# Designing a Minibinder for an ArsR/SmtB Regulator

The target is an ArsR/SmtB family metalloregulator from Actinomycetes, one of a group of DNA-binding transcription factors. The binder is a 69-residue miniprotein.

Target sequence: MSFDTRQLTTAAELKALAHPLRLAIAERLGIDGPMTASELAEVLDETPANCSWHLRKLAEHGLVEETNEGRGRRRPWRATSVGLTWDEGTDDPNRNAAGRELTEQIIQREVDRFRRNRIVAETDEWRLGAIQNAVWMTEAEASVWHDDLKEVMMRYRGRLTGDADRPDGARLVHMLALASVDREGDR

Starting binder: MITKKIKDAEVNIMEEGDDIGINISLLDEDREPIAYLEYDAEDGTVKFKLLSDEISAEEAFEKMKKALQ

A model of the two together, with the target as the first chain:
Amino acid sequence: MSFDTRQLTTAAELKALAHPLRLAIAERLGIDGPMTASELAEVLDETPANCSWHLRKLAEHGLVEETNEGRGRRRPWRATSVGLTWDEGTDDPNRNAAGRELTEQIIQREVDRFRRNRIVAETDEWRLGAIQNAVWMTEAEASVWHDDLKEVMMRYRGRLTGDADRPDGARLVHMLALASVDREGDR
Amino acid sequence: MITKKIKDAEVNIMEEGDDIGINISLLDEDREPIAYLEYDAEDGTVKFKLLSDEISAEEAFEKMKKALQ
Repeated sequence: MSFDTRQLTTAAELKALAHPLRLAIAERLGIDGPMTASELAEVLDETPANCSWHLRKLAEHGLVEETNEGRGRRRPWRATSVGLTWDEGTDDPNRNAAGRELTEQIIQREVDRFRRNRIVAETDEWRLGAIQNAVWMTEAEASVWHDDLKEVMMRYRGRLTGDADRPDGARLVHMLALASVDREGDR
Repeated sequence: MITKKIKDAEVNIMEEGDDIGINISLLDEDREPIAYLEYDAEDGTVKFKLLSDEISAEEAFEKMKKALQ
């Protein structure tokens, strides 16, 4: 099966993913490859039955699927896509609200991860950290800037899809970028 | 979410947002779910499913019944 970035188009799909445990499951499957409900429960500090329930909820929307592993192996699950996108400015208010909730869950998850990584960093030769900036742009300039940033963030995506080899010494790097324009009257 | 372990099964009561339901799952010795009986309030269905070919439906039902006693 060919895996591409998937656009989520319904409120139901967005709500299925906008749950802390389901997000954690989807992330683990995307990064670590196929896993059984028991394996997920162990790494997520959950119960196998609870993980199995949430896996089936994700499967109802095609976000994960059981693998065809042979007899004697547990039934590992895998993610069906390597990335997800969604719009929050559609003409469907329920879809927009569900999309905002998913975005909030991702923000919370990635900020918590960033804080944890800074605290437990010991000897680390990597030079990564927070980047903050504010600058005056027209709407057209911001649009071009946003597309350029997206291209930079996606440079190594082939290492998740299998289209590119993972070099020796590579480690998983988590990235989140957020940009907004001030409302009239702010600041 | 409420999880209660009763003998050789897990009983979960789901009450998180739109996830409302009850699940009774049998686990094997490796803690993998091998059968479940569940009610899902989202679609109003009750489902009984075998997840392993190493247990019959009759055996799964008897184990679930015993676990709820």

The target's site includes helical residues R22, A37, S38, P48, A49, N50, S52, W53, H54, R56, K57 and E60, and loop residues H19, T36, T47, R73 and R75. Every structure and binding outcome here is computed, and none is measured. Each round changes the parent sequence, meaning the best binder so far.

## E32D/Y36L

In what direction, if any, would E32D/Y36L move predicted binding? Sharply downward. In the parent, the binder's loop residue E32 hydrogen-bonds to target T36 and the backbone of S38, while its Y36, on strand 4, bonds to target R56. Aspartate has less reach and leucine lacks a hydroxyl, so either could undo an anchor. The variant has no reliable modelled pose.

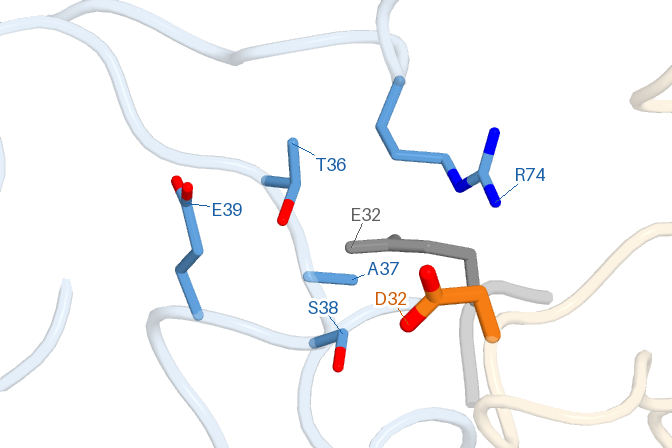
E32D near target T36, S38 and R74, with the variant laid onto the earlier pose (old side chain gray, new orange, target residues blue). The close-ups each come from a single predicted structure, whose polar contacts are dashed; the text goes by what most predictions agree on, which may be fewer bonds.

## M1Q/D40H/E42Q

Is M1Q/D40H/E42Q predicted to bind more strongly or more weakly than the parent sequence? More weakly. Binder Q1 gains a hydrogen bond to target N50, but replacing D40 and E42 removes their salt bridges to target K57. That loss may outweigh both the new bond and the relief of repulsion from target E60.

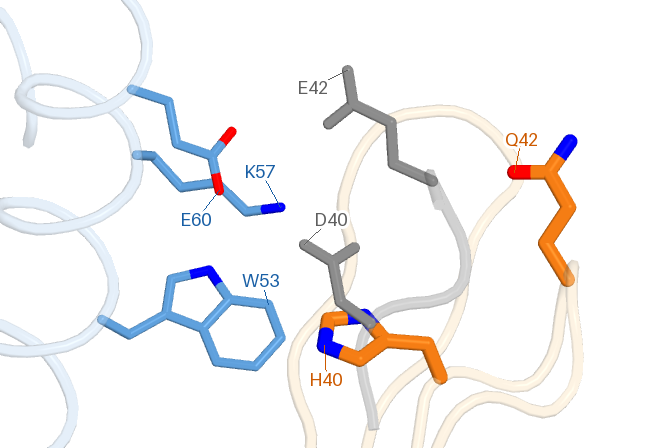
D40H and E42Q near target W53, K57 and E60.

## R31K/E38D

Does R31K/E38D leave predicted affinity intact? Yes, it stays about level. The binder's loop residue 31 loosens its contact with target P48, while D38 on strand 4 still meets target W53 and pairs with R56. Both changes preserve charge, which may explain the tolerance. The parent sequence stays.

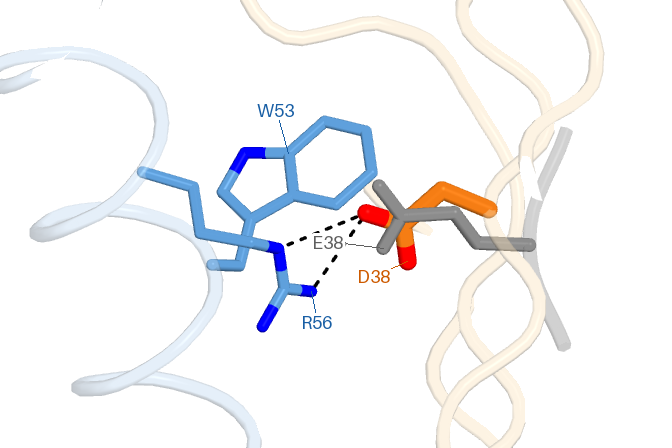
E38D beside target W53 and R56.

## N12R/L51M

What consequence does N12R/L51M have for predicted binding? It becomes much weaker. Binder N12, on strand 2, only grazes target T47, A49 and N50, and loop residue L51 grazes target R75. A long, charged arginine might crowd the first patch, but without a dependable pose the cause is uncertain.

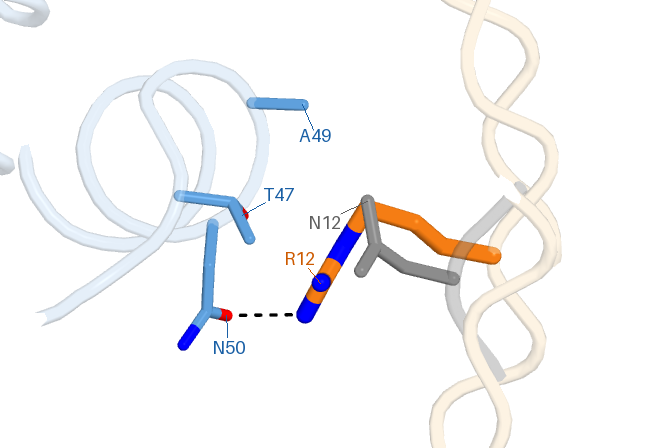
N12R near target T47, A49 and N50.

## D28Q/D30W/E42D

Is predicted binding impaired by D28Q/D30W/E42D? Yes, severely, and no trustworthy pose emerges. In the parent's loops, D28 pairs with target R74, D30 bonds through its backbone to target S38, and E42 pairs with target K57. Lost negative charge, tryptophan's bulk or the shorter acid could each contribute.

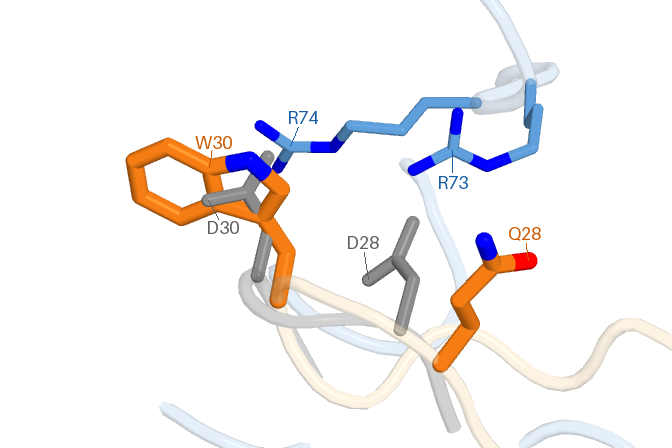
D30W and D28Q near target R73 and R74.

## K7G/E15T/L26P

Does K7G/E15T/L26P outperform the parent sequence in predicted binding? Yes, by a wide margin, and it becomes the new parent. None of the replaced residues had a lasting target contact. Now P26, on strand 3, rests against target R73, T15 brushes target W53, and G7 remains uninvolved. The pose shifts, bringing binder N12 and M14 against target A49. Proline restricts the backbone and glycine frees it, so reshaping may matter, though no single change can take the credit.

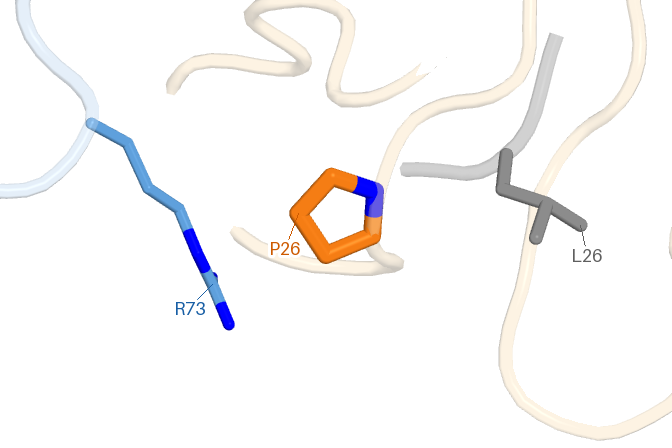
L26P beside target R73, with the old binder laid onto the new pose.

## R31W/L51D

Which way, if at all, would R31W/L51D move predicted binding? Steeply down. Binder W31 extends the old contact with target P48 to A49 and S52, but D51 loses leucine's side-chain contact and backbone hydrogen bond with target R75. Binder M14 and N23 also leave target A49. Offering an acid to an arginine does not guarantee a salt bridge.

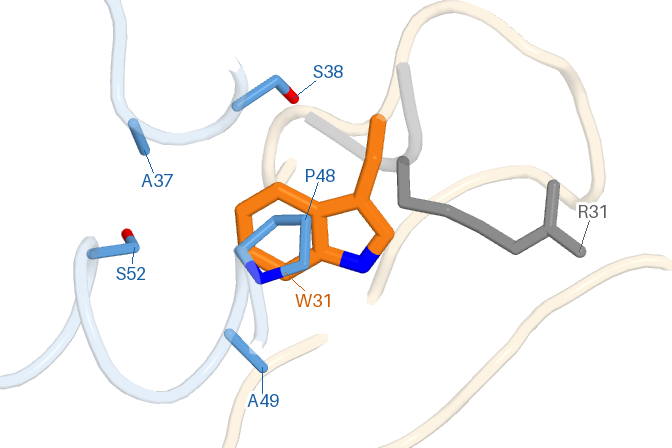
R31W among target S38, P48, A49 and S52.

## E38H/K47A/E54R

Is E38H/K47A/E54R a stronger or weaker binder than the parent sequence? It is predicted to be far weaker. Binder H38 still touches target W53 but loses the salt bridge to R56, and R54 gives up the loop's bridge to target R73. Binder K47 had only skimmed target E60. Removing acids that face arginines is the likeliest explanation.

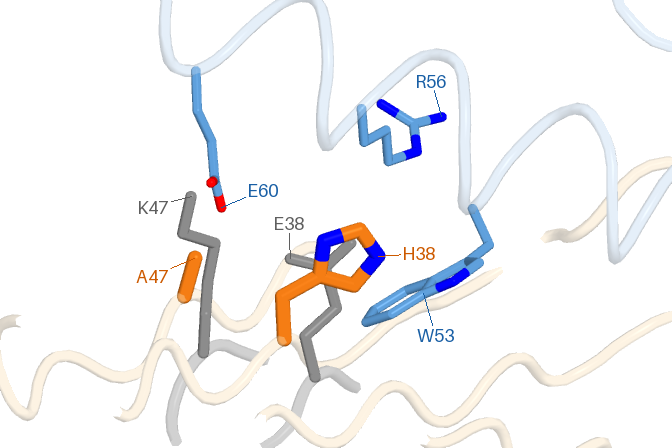
E38H and K47A near target W53, R56 and E60.

## E16Q/P33Y

Does predicted affinity stay intact with E16Q/P33Y? No, it drops. On strand 2, Q16 trades a salt bridge with target R22 for a hydrogen bond. The binder's Y33 meets target S52 more fully than proline did, but its P26 and D28 lose target R73. Weaker engagement of these arginines may be the cost.

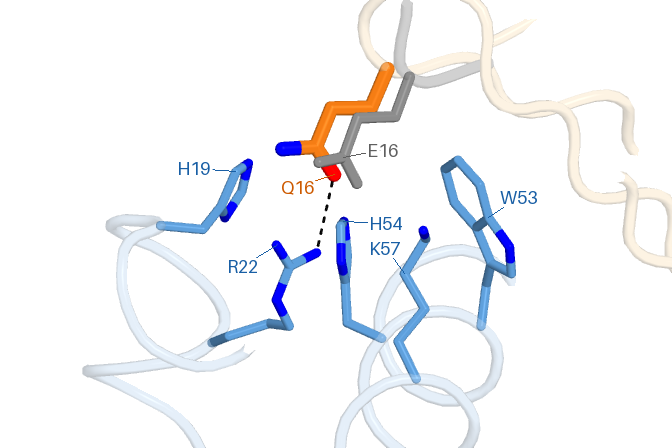
E16Q near target H19, R22 and W53.

## M14R/Y36F

What does M14R/Y36F do to predicted binding? It weakens it greatly. Binder M14, on strand 2, lies across target A49, N50 and W53. Arginine keeps the W53 contact and bonds to the A49 backbone, but covers less of this patch, which may prefer an uncharged side chain. Binder F36 still leans on target R56, although its missing hydroxyl cannot be ruled out as a cause.

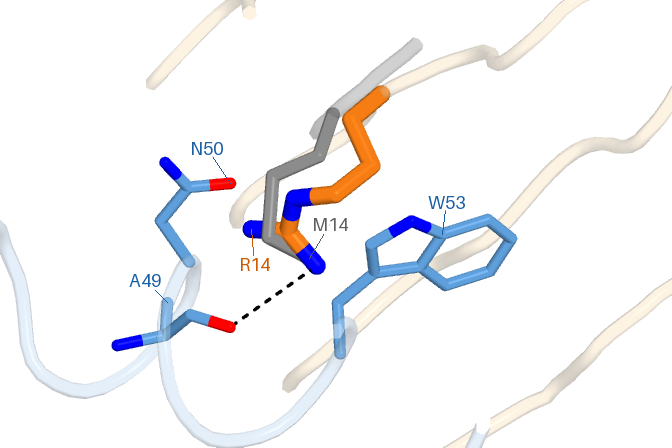
M14R against target A49, N50 and W53.

## N12S/E38D

Does N12S/E38D impair predicted binding? Not at all; it enhances it, and this variant becomes the parent sequence. Binder S12 touches target A49 more lightly than asparagine did. Binder D38 lets go of target W53 but keeps its salt bridge to R56 and sits farther from the like charge of E60. Reduced repulsion could help, but E38D brought no gain alongside R31K, so serine or the shifted pose may matter too.

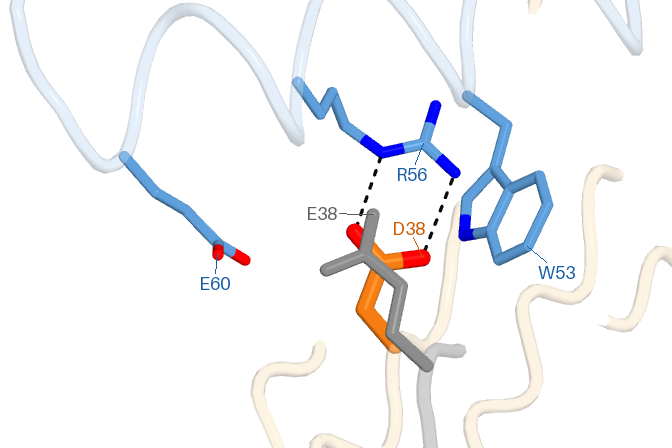
E38D near target W53, R56 and E60.

## E16K/I34L/L51I

Is E16K/I34L/L51I predicted to outperform the parent sequence? No, it falls far short. Binder K16 touches target H19 and W53 but puts a positive charge where glutamate paired with target R22. Branched I51 loses the backbone bond to target R75, while binder residue 34 grazes target R73 as before. Both lost interactions are plausible causes.

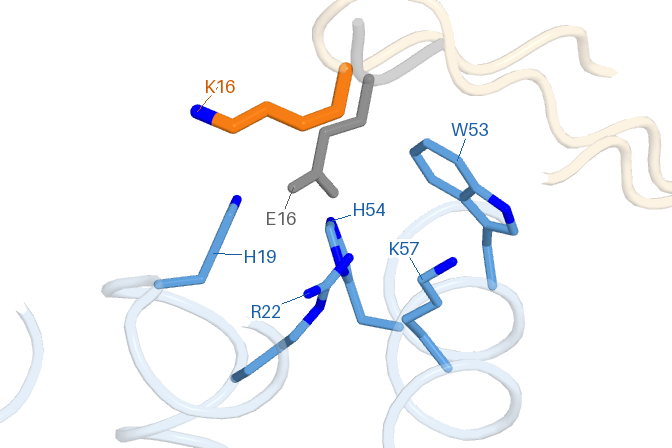
E16K near target H19, R22 and W53.

## N23Q/R31V/D40R

In what direction, if any, does N23Q/R31V/D40R shift predicted binding? Downward. On strand 3, Q23 keeps its bond to target R56 and adds one to S52. Binder V31 still meets target P48, and R40 turns repulsion from target E60 into a salt bridge. Apart from binder M14 slipping off target A49, the contacts do little to explain the decline.

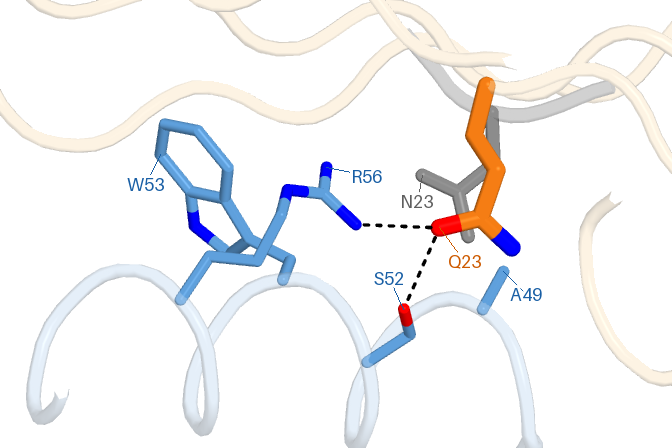
N23Q near target A49, S52 and R56.

## G21I/P26L

Does G21I/P26L make a stronger or weaker binder than the parent sequence? A much weaker one, by prediction. On strand 3, I21 presses against target W53, which glycine only skirted, while L26 loses proline's contact with target R73. The pose shifts and some starting contacts return, including binder M1 with target N50. This fits a role for proline in setting the pose, though added bulk at binder position 21 could also displace it.

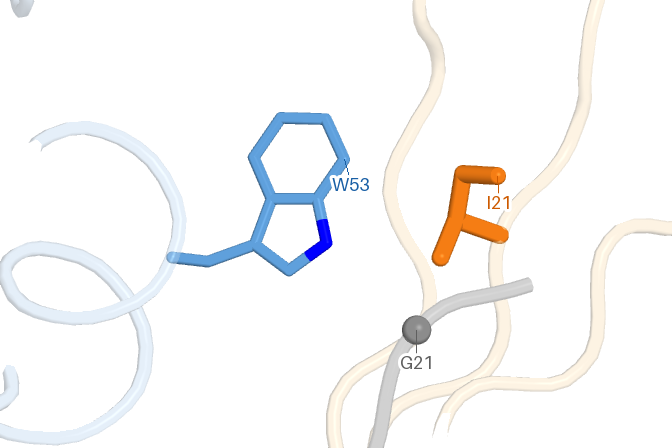
G21I beside target W53, with the old binder laid onto the new pose.

## E32K/L51A/E54A

Does E32K/L51A/E54A preserve predicted affinity? No, affinity falls. Binder E32 hydrogen-bonds to target T36 and S38 and to the backbone of A37 and S38. Lysine abandons this network and pairs with target E66, while the alanines release target R75 and R73. The new contacts apparently cannot replace the old.

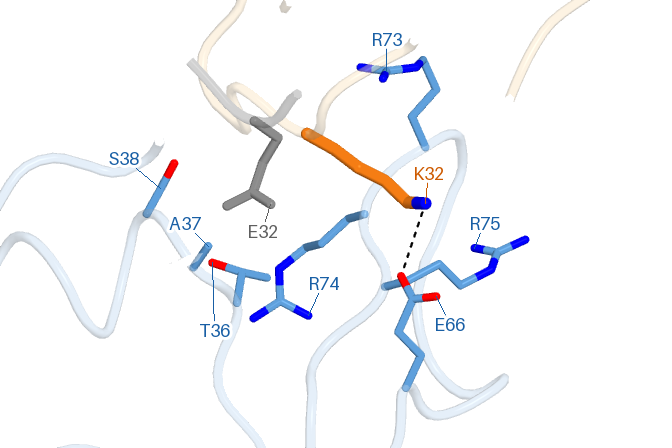
E32K among target T36, A37, S38, E66, R73 and R75.

## T15F/E16Y

What effect does T15F/E16Y have on predicted binding? It weakens it. Binder F15 loses threonine's light touch on target W53. Binder Y16 lies against target W53 and H54 but forfeits the salt bridge to R22, suggesting that aromatic contact is a poor substitute for charge here.

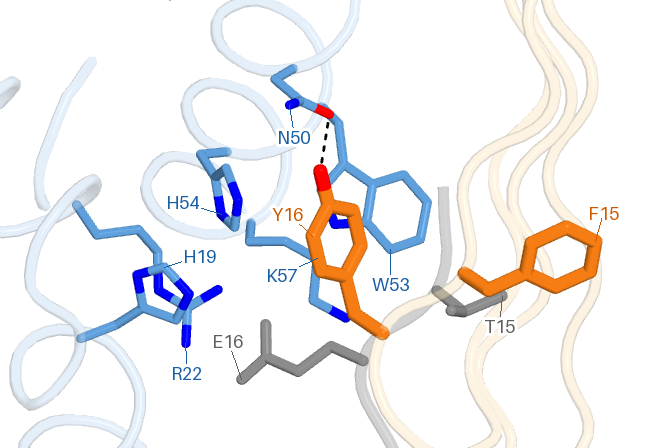
E16Y and T15F near target R22, W53 and H54.

## What the Target Wants

The best design carries K7G/E15T/L26P and N12S/E38D. It has a confidently modelled interface and is predicted to bind far better than the start.

Final binder: MITKKIGDAEVSIMTEGDDIGINISPLDEDREPIAYLDYDAEDGTVKFKLLSDEISAEEAFEKMKKALQ

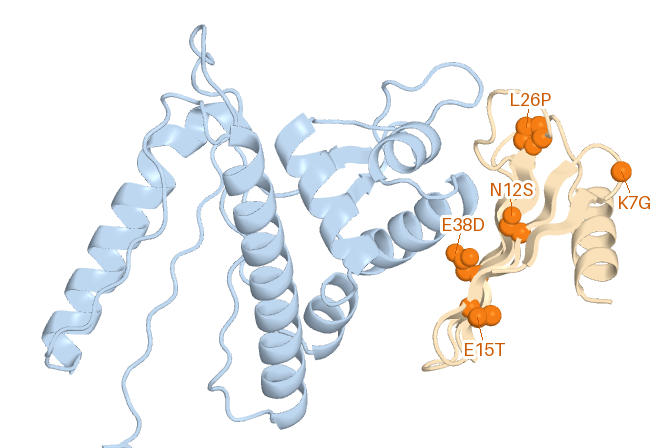
The final complex, with the target pale blue, the binder pale orange and side chains that differ from the start as orange spheres.

The predictions favor binder acids facing the target's basic residues: E16 with R22, D19 with K57, D38 with R56, and D28 and E54 with R73. They also favor glutamate at binder position 32, whose reach and charge suit the backbone amides and hydroxyls of target T36 to S38.

Among uncharged binder residues, the preferred set has M14 across target A49 and W53, N23 and Y36 at target R56, P26 against target R73, and L51 against target R75. Small residues at binder positions 12 and 21 also appear suitable.

Since the changes come in groups, each preference is an inference. The predictions argue against neutralizing or reversing the acids that meet arginines, replacing binder L51, and adding bulk that gains a local contact while disturbing the fit around target A49 and R73.